# A minibinder against the bacterial GTP-binding protein EngB

The target is EngB, a probable GTP-binding protein from bacteria.

Target sequence: MRRLHEVRFLVGAASAHQFPHLSLPEIAFVGRSNVGKSSLLNCLVGRTIARVSKTPGRTQQINFFLIDHRIIFADLPGYGFAKVSLAIRQQWARLIEQYLETREQLRAVLLLVDLRRGMEREERELLQWLSGLGLSCVVVATKADRASQSERAKQSRALKSQLDPMGIELIVSSAAKGEGIEEIWRAILRCCEQQACRAGTPRSPKG

Starting binder: MSLEDYFDPAQVERAERAADELRAELRAVFPSEVPPVQLAPEGEDGGGIQIWIIFADPAQLAAYNELRDAR

A model of the two together, with the target as the first chain:
């Protein structure tokens, strides 16, 4: 079930000129702060990646990881911090915009939502933005172990009703229990195989 | 890109020394499975050098944190 992957931290980029220059398929992870993104990433790669120091910065950055020498995971900064200034929220938006609009090797965005919280305004706006850019998206509901069976069924149904009209896959997961990890990997690999195309294949393959 | 493409050599040297001290500490605590220590640049101008540890599992991280807290 859980596989051990080789993980190399490439860079923490605060602007587009710092994005790594490896031409490999790339998957981005995004979600509200405290959605469990780091726990899910650790579970996916079978390692526990920990930042020891330098100062925990107020600077928003995208952390790029090379997985098994073949796939890049881009860990986007979380949103929805209660104690951040307008300037920091605008910095987040600017960085994410630069990333989504310029990163040609990006194959899909995994949007993490807490299963019990569901999709709120920010998540819906992000999905509309991704759709407008022609980017593939998968929604991963996290922390399913925190919900009763009844609550899990109710929340999953509510999420599917919102996502199905958009053609967006929902995967229910729990890093704590290792649930959904294999399904997330299958989705990642499918997206990596299907060319980086923002609206089918609008580019001529002749190069 | 190397760290010296982002930072002056003295800053890099200090970070490497800190990483080496951390590697020695980790080797003493986890002699059979030493987690790697990696350095990477953080952000734009004025950003620092990040230090990351790739632990084998959550138990290894927890043991490391307990050791740090006991100091």
């Amino acid at each position: 079930m859980r596989r051990l992957h080789e993980v190399r931290f490439l860079v923490g980029a605060a602007s587009a000129h710092q994005f790594p220059h490896l031409s490999l398929p790339e998957i981005a992870f995004v979600g509200r702060s405290n959605v469990g993104k780091s726990s899910l990433l650790n579970c996916l790669v079978g390692r526990t990646i920990a930042r020891v120091s330098k100062t925990p910065g107020r600077t928003q950055q995208i952390n790029f990881f090379l997985i098994d020498h073949r796939i890049i995971f881009a860990d986007l900064p979380g949103y929805g911090f209660a104690k951040v200034s307008l300037a920091i929220r605008q910095q987040w938006a600017r960085l994410i915009e630069q990333y989504l609009e310029t990163r040609e090797q990006l194959r899909a965005v995994l949007l993490l939502v807490d299963l019990r919280r569901g999709m709120e305004r920010e998540e819906r706006e992000l999905l509309q933005w991704l759709s407008g850019l022609g980017l593939s998206c998968v929604v991963v509901a996290t922390k399913a172990d925190r919900a009763s069976q009844s609550e899990r069924a109710k929340q999953s149904r509510a999420l599917k009703s919102q996502l199905d009209p958009m053609g967006i896959e929902l995967i229910v997961s729990s890093a704590a229990k290792g649930e959904g990890i294999e399904e997330i990997w299958r989705a990642i690999l499918r997206c990596c195989e299907q060319q980086a195309c923002r609206a089918g294949t609008p580019r001529s393959p002749k190069g | 890109m190397s760290l010296e493409d982002y930072f002056d050599p003295a800053q890099v040297e200090r970070a490497e020394r800190a990483a080496d001290e951390l590697r020695a500490e980790l080797r003493a605590v986890f002699p059979s499975e030493v987690p790697p220590v990696q350095l990477a640049p953080e952000g734009e101008d004025g950003g620092g050098i990040q230090i990351w540890i790739i632990f084998a599992d959550p138990a290894q991280l927890a043991a490391y944190n307990e050791l740090r807290d006991a100091r």

Every structure and effect described here comes from computational prediction, and no binding was measured.

## The binder's two strands

The first round tests I54T. In the binder's second strand, Ile54 rests against target Arg47 and Ile49. The variant is predicted to engage the target less strongly than the starting design, which remains the current lead. No reliable bound arrangement emerges. Threonine retains isoleucine's branching but is smaller and more polar, so it probably covers this patch less well.

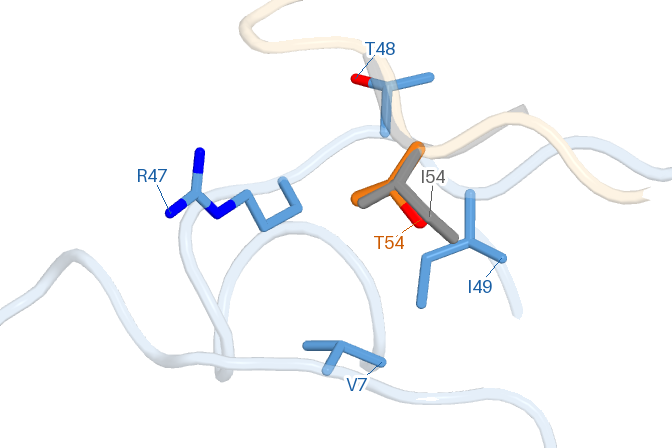
Mutation I54T beside target Val7, Arg47, Thr48 and Ile49, with the old side chain gray, the new one orange and target residues blue. Dashes in these pictures mark polar contacts in a single prediction; the text counts only contacts that most of the models share.

Next comes A40G/I51F. Binder Ala40, in the first strand, lies against target Phe9, while Ile51, in the second, forms backbone hydrogen bonds with target Val52 and Ser53. The model says the pair greatly strengthens the interface, and it becomes the current lead. Gly40 only grazes target Phe9, and Phe51 keeps the bond to target Val52. These sparser contacts do not explain the gain, and neither mutation can be credited alone.

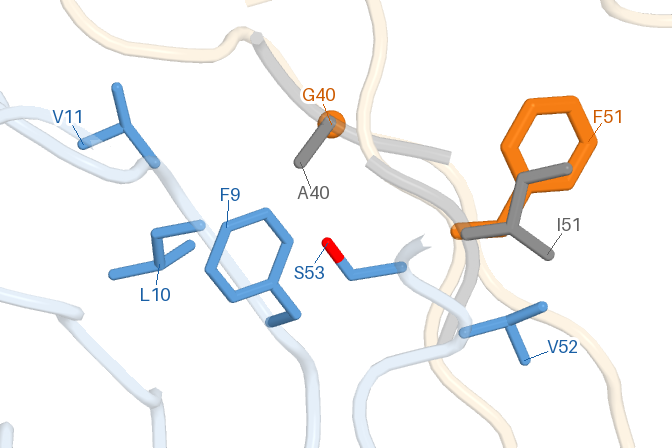
Mutations I51F and A40G near target Phe9, Leu10, Val11, Val52 and Ser53.

L39F changes a first-strand leucine that just brushes target Phe9. Swapping it in is expected to make a stronger binder, and it joins the current lead. Phe39 has equally little contact with the target, so any benefit may be indirect, perhaps through firmer packing within the binder.

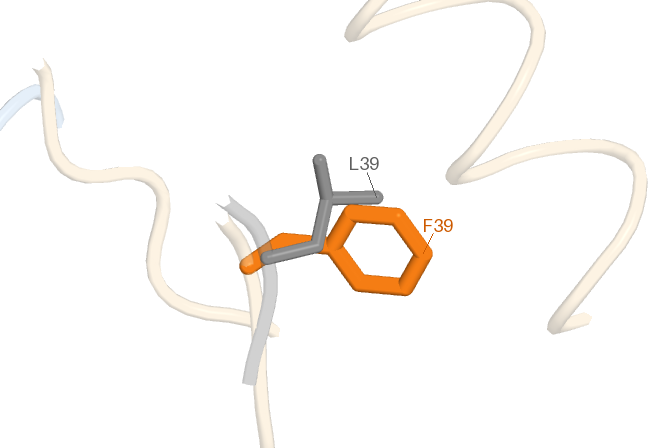
Mutation L39F, with no target residue close enough to be drawn.

I53T/D57M alters the second strand and the loop after it. Binder Ile53 bonds through its backbone to target Ala50 and leans on Val52, while Asp57 skims target Thr48. Following these mutations, predicted binding is much weaker, and the lead stands. Both new residues retain the old contacts, and binder Tyr6 gains one with target Gln18, so the contacts leave the loss unexplained. A polar threonine may suit target Val52 poorly, but Met57 could also be responsible.

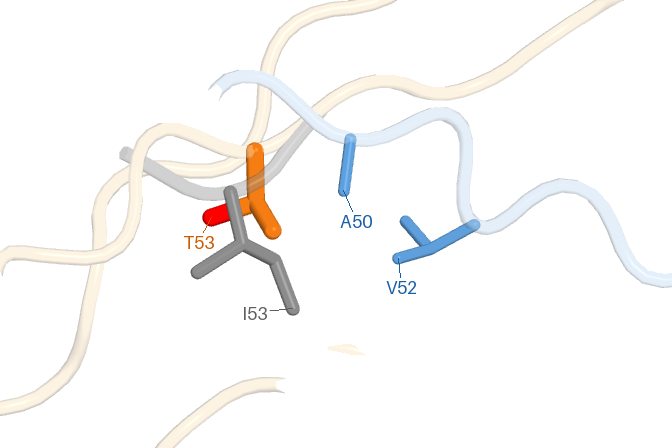
Mutation I53T beside target Ala50 and Val52.

F51I/I54F exchanges two side chains along the second strand. In the current lead, Phe51 both packs against target Val52 and bonds to its backbone, and Ile54 meets target Arg47 and Ile49. The predicted verdict is a probable impairment, so the pair is dropped. Ile51 preserves its contacts and Phe54 additionally reaches target Val7. Elsewhere, binder Met1 leaves target His21 and Gly43 loses a hydrogen bond to target Gln61. Extra reach at one position need not improve the whole fit.

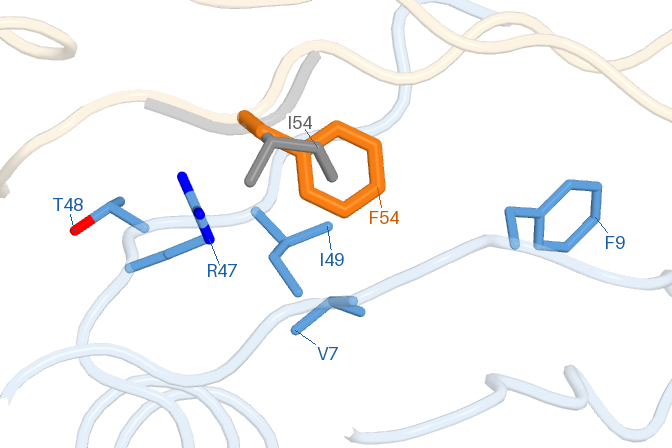
Mutation I54F among target Val7, Phe9, Arg47, Thr48 and Ile49.

## Around target Phe9 and Val52

F51V/W52R replaces the phenylalanine beside target Val52 and the neighboring tryptophan, which spreads across target Phe9, Ile49, Ala50, Arg51, Asn63 and Phe65. This variant is computed to engage the target far less strongly than the current lead and is set aside. Val51 keeps its contacts, but Arg52 no longer reaches target Ile49 or Asn63 and puts a positive charge near target Arg51. Binder Gln50 also trades hydrogen bonds to target Arg51 and Gln61 for one to Asn63. Repulsion and the loss of a broad aromatic face are plausible causes.

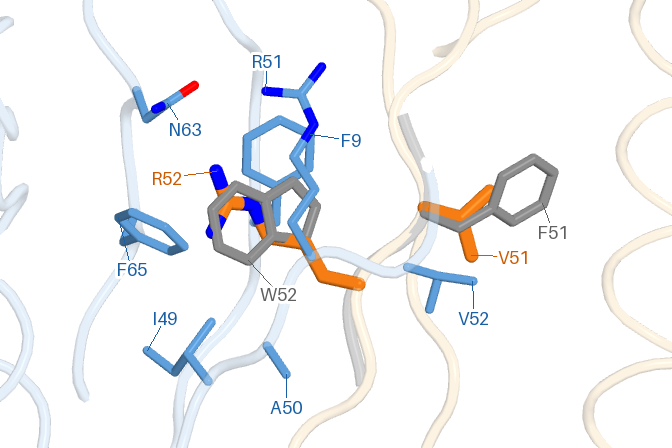
Mutations W52R and F51V near target Phe9, Ile49, Arg51, Val52, Asn63 and Phe65.

P41F targets a first-strand proline that sits against target Val11 and shares a backbone hydrogen bond with Gly12. The model says it severely weakens the interface, and proline stays. Phe41 makes only glancing contact with those residues. Binder Gly43 also loses its bond to target Gly12, Gln50 its bond to target Arg51, and Met1 its contact with target His21. Proline's compact, rigid ring probably holds this stretch in the shape needed for backbone pairing.

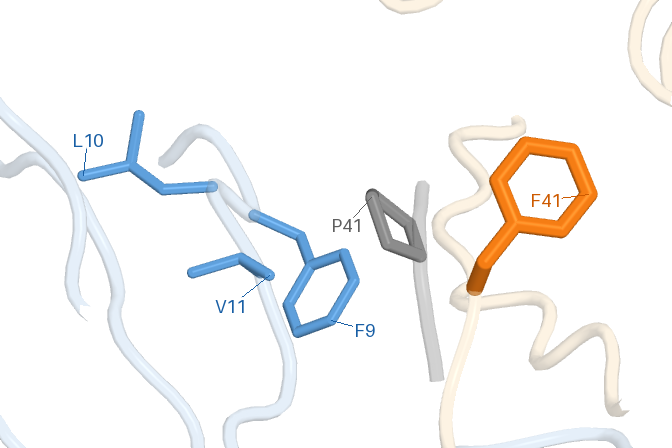
Mutation P41F beside target Phe9, Leu10 and Val11.

F39H/I53K involves both strands. Binder Phe39 scarcely meets target Phe9, whereas Ile53 pairs with the backbone of target Ala50 and packs against Val52. Swapping in the pair is predicted to leave a much weaker binder, so the lead is unchanged. The complex cannot be placed with confidence. As with threonine earlier, a polar replacement for Ile53 may be unwelcome beside target Val52, though His39 may contribute by disturbing the binder's own packing.

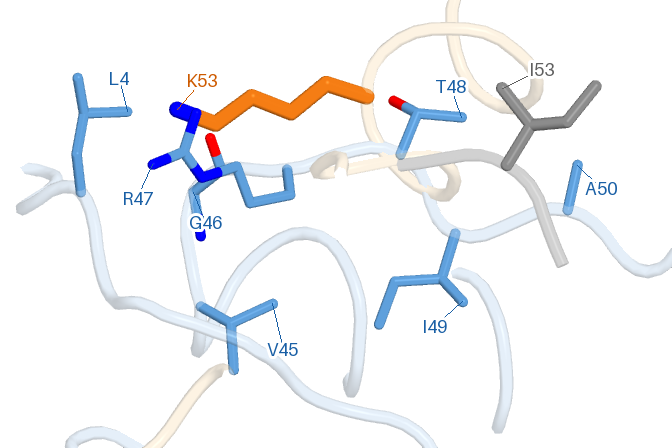
Mutation I53K, laid onto the lead's pose, near target Arg47, Thr48, Ile49 and Ala50.

## The loops and the first strand

S32D adds a negative charge at a binder loop position with no lasting target contact. Following this mutation, the binder is expected to bind about as strongly as before, and the lead keeps its serine. Asp32 likewise stays clear of the target, which probably explains the tolerance. New contacts between binder Glu44 and target Thr59 bring no evident advantage.

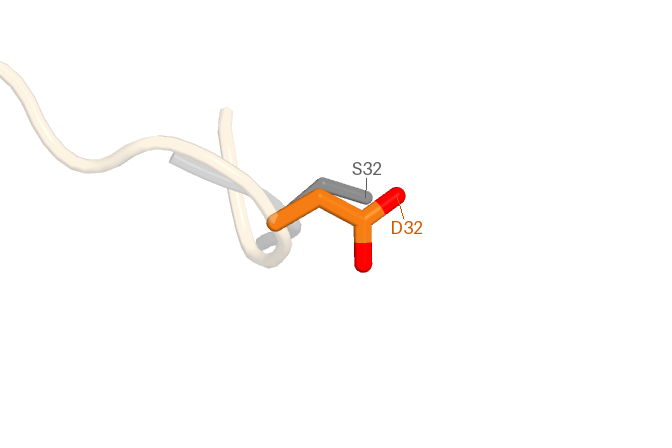
Mutation S32D, with no target residue within drawing range.

G40I/R68K changes Gly40, which grazes target Phe9 and Leu10, and Arg68 in the binder's second helix, which brushes target Val52. The predicted verdict is a probable major impairment, and neither mutation is kept. Neither new residue holds a steady contact. Although some packing appears elsewhere, binder Gln38 loses its bond to the backbone of target Val7, and Pro41 loses both target Val11 and Gly12. Because these losses flank position 40, a bulky isoleucine may be prying the strand away, although it was not tested alone.

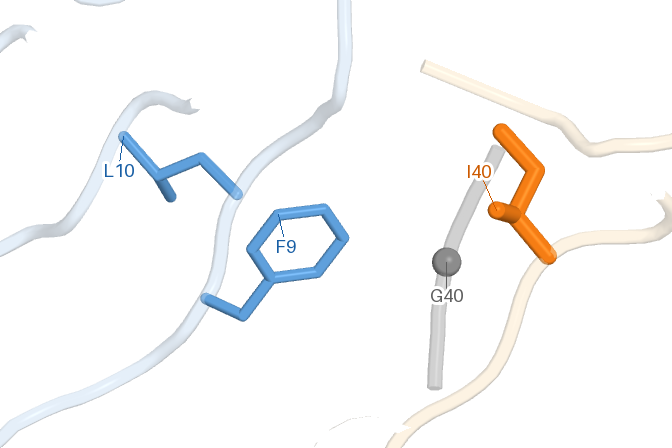
Mutation G40I near target Phe9 and Leu10.

G43N gives a side chain to the loop glycine whose backbone bonds to target Gly12, Gln18 and Gln61. The variant is predicted to engage the target less strongly than the current lead, so glycine is retained. Asn43 keeps only the bond to target Gln18. Glycine's small size and conformational freedom probably allow a closer approach.

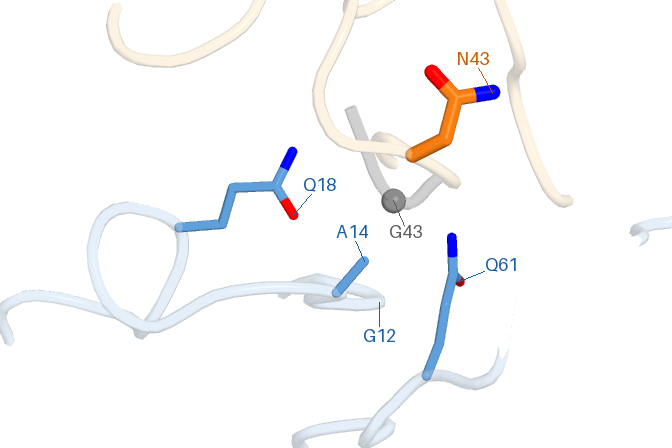
Mutation G43N among target Gly12, Ala14, Gln18 and Gln61.

## The surface around target Arg51 and Thr48

F51V/W52I revisits binder Phe51, beside target Val52, and Trp52, which spans the patch from target Phe9 to Phe65. The model says the pair weakens the interface, and it is not adopted. Val51 retains just its backbone bond, Ile52 touches only target Phe9, and binder Gln50 loses its bond to target Gln61. A small hydrophobic group apparently cannot replace the indole ring. The setback is milder than with F51V/W52R. Since both contain Val51, arginine appears the more costly choice at position 52, consistent with charge repulsion.

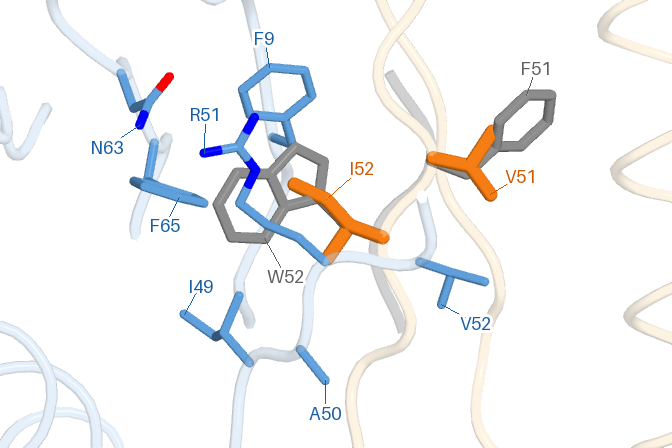
Mutations W52I and F51V near target Phe9, Ile49, Arg51, Val52, Asn63 and Phe65.

E42S/D57T removes two acidic groups: first-strand Glu42, which forms a salt bridge with target Arg51, and loop Asp57, which skims target Thr48. Swapping in the pair is expected to give a stronger binder, and it becomes the current lead. Ser42 hydrogen-bonds to target Gln61, while binder Glu44 takes over the salt bridge and also packs against Gln61. Binder Gln50 adds a bond to target Asn63, and Thr57 remains peripheral. The reorganized polar network plausibly explains the gain, though the two mutations were not separated.

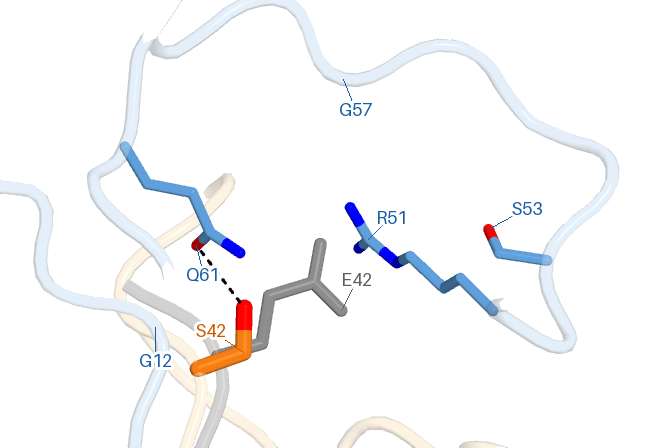
Mutation E42S near target Gly12, Arg51, Ser53, Gly57 and Gln61.

I54T is now tried on this lead, where Ile54 still lies against target Arg47 and Ile49. Following the mutation, predicted binding is weaker, and isoleucine stays. Thr54 keeps target Arg47 but loses Ile49, supporting the inference that this position needs enough nonpolar surface to cover both.

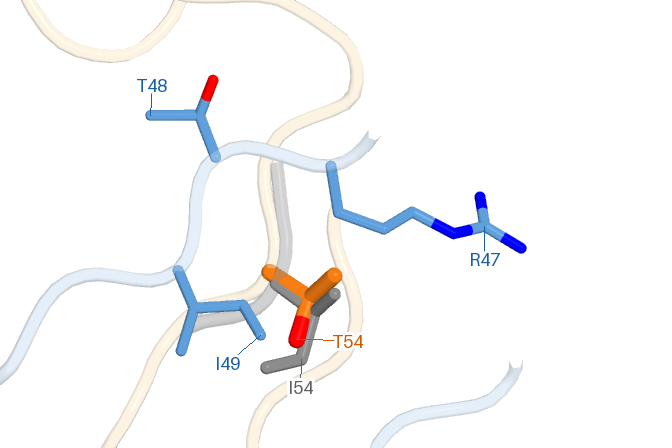
Mutation I54T beside target Arg47, Thr48 and Ile49.

Y6F/F55T changes loop Tyr6, which lightly touches target Gln18, Phe19 and Pro20, and second-strand Phe55, which bonds to the backbone of target Thr48 and covers Thr48 and Ala50. The predicted verdict is a probable severe impairment, and the lead is retained. No dependable docking arrangement is found. Losing the Phe55 ring seems the likelier cause, but removing the tyrosine hydroxyl may also matter.

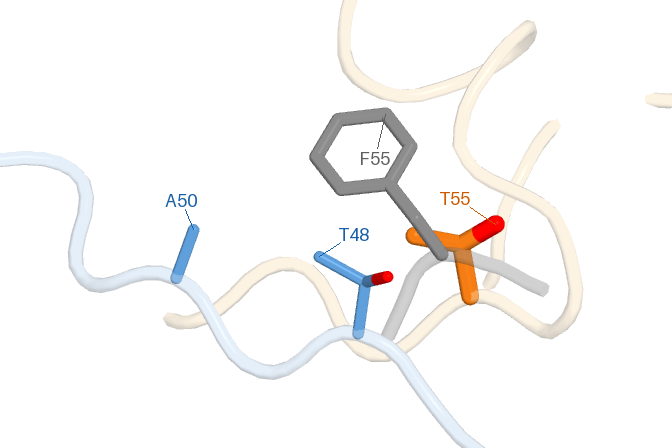
Mutation F55T beside target Thr48 and Ala50.

## What EngB asks of a binder

The best design carries L39F/A40G/E42S/I51F/D57T. It is predicted to bind far better than the starting design, with a confidently modelled interface.

Final binder: MSLEDYFDPAQVERAERAADELRAELRAVFPSEVPPVQFGPSGEDGGGIQFWIIFATPAQLAAYNELRDAR

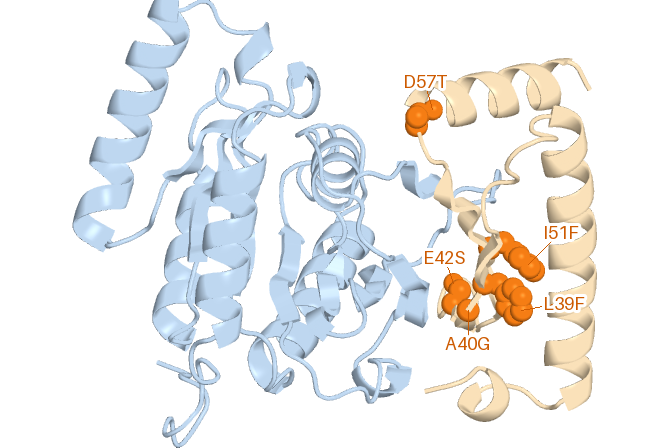
The final complex, with the target pale blue, the binder pale orange and side chains that differ from the start shown as orange spheres.

The predictions favor two stretches of backbone pairing. Binder residues 51, 53 and 55 bond to target Val52, Ala50 and Thr48, while Pro41 and Gly43 meet target Gly12. Gln38 adds side-chain bonds to the backbone of target Val7 and Phe9.

On the second strand, they favor hydrophobic side chains: Trp52 across the patch containing target Phe9 and Phe65, Phe51 and Ile53 beside target Val52, Ile54 against target Ile49, and Phe55 over target Thr48 and Ala50. Along the other stretch, they favor Phe39, glycine at 40 and 43, and proline at 41. Around target Arg51, Gln61 and Asn63, the preferred partners are polar: Ser42, Gln50 and an acidic Glu44.

The predictions argue against positive charge at binder position 52, smaller or polar replacements along the second strand, and added bulk at 40, 41 or 43. Of these preferences, those at 39, 41, 43 and 54 rest on single mutations, while the others are inferred from paired changes or modelled contacts.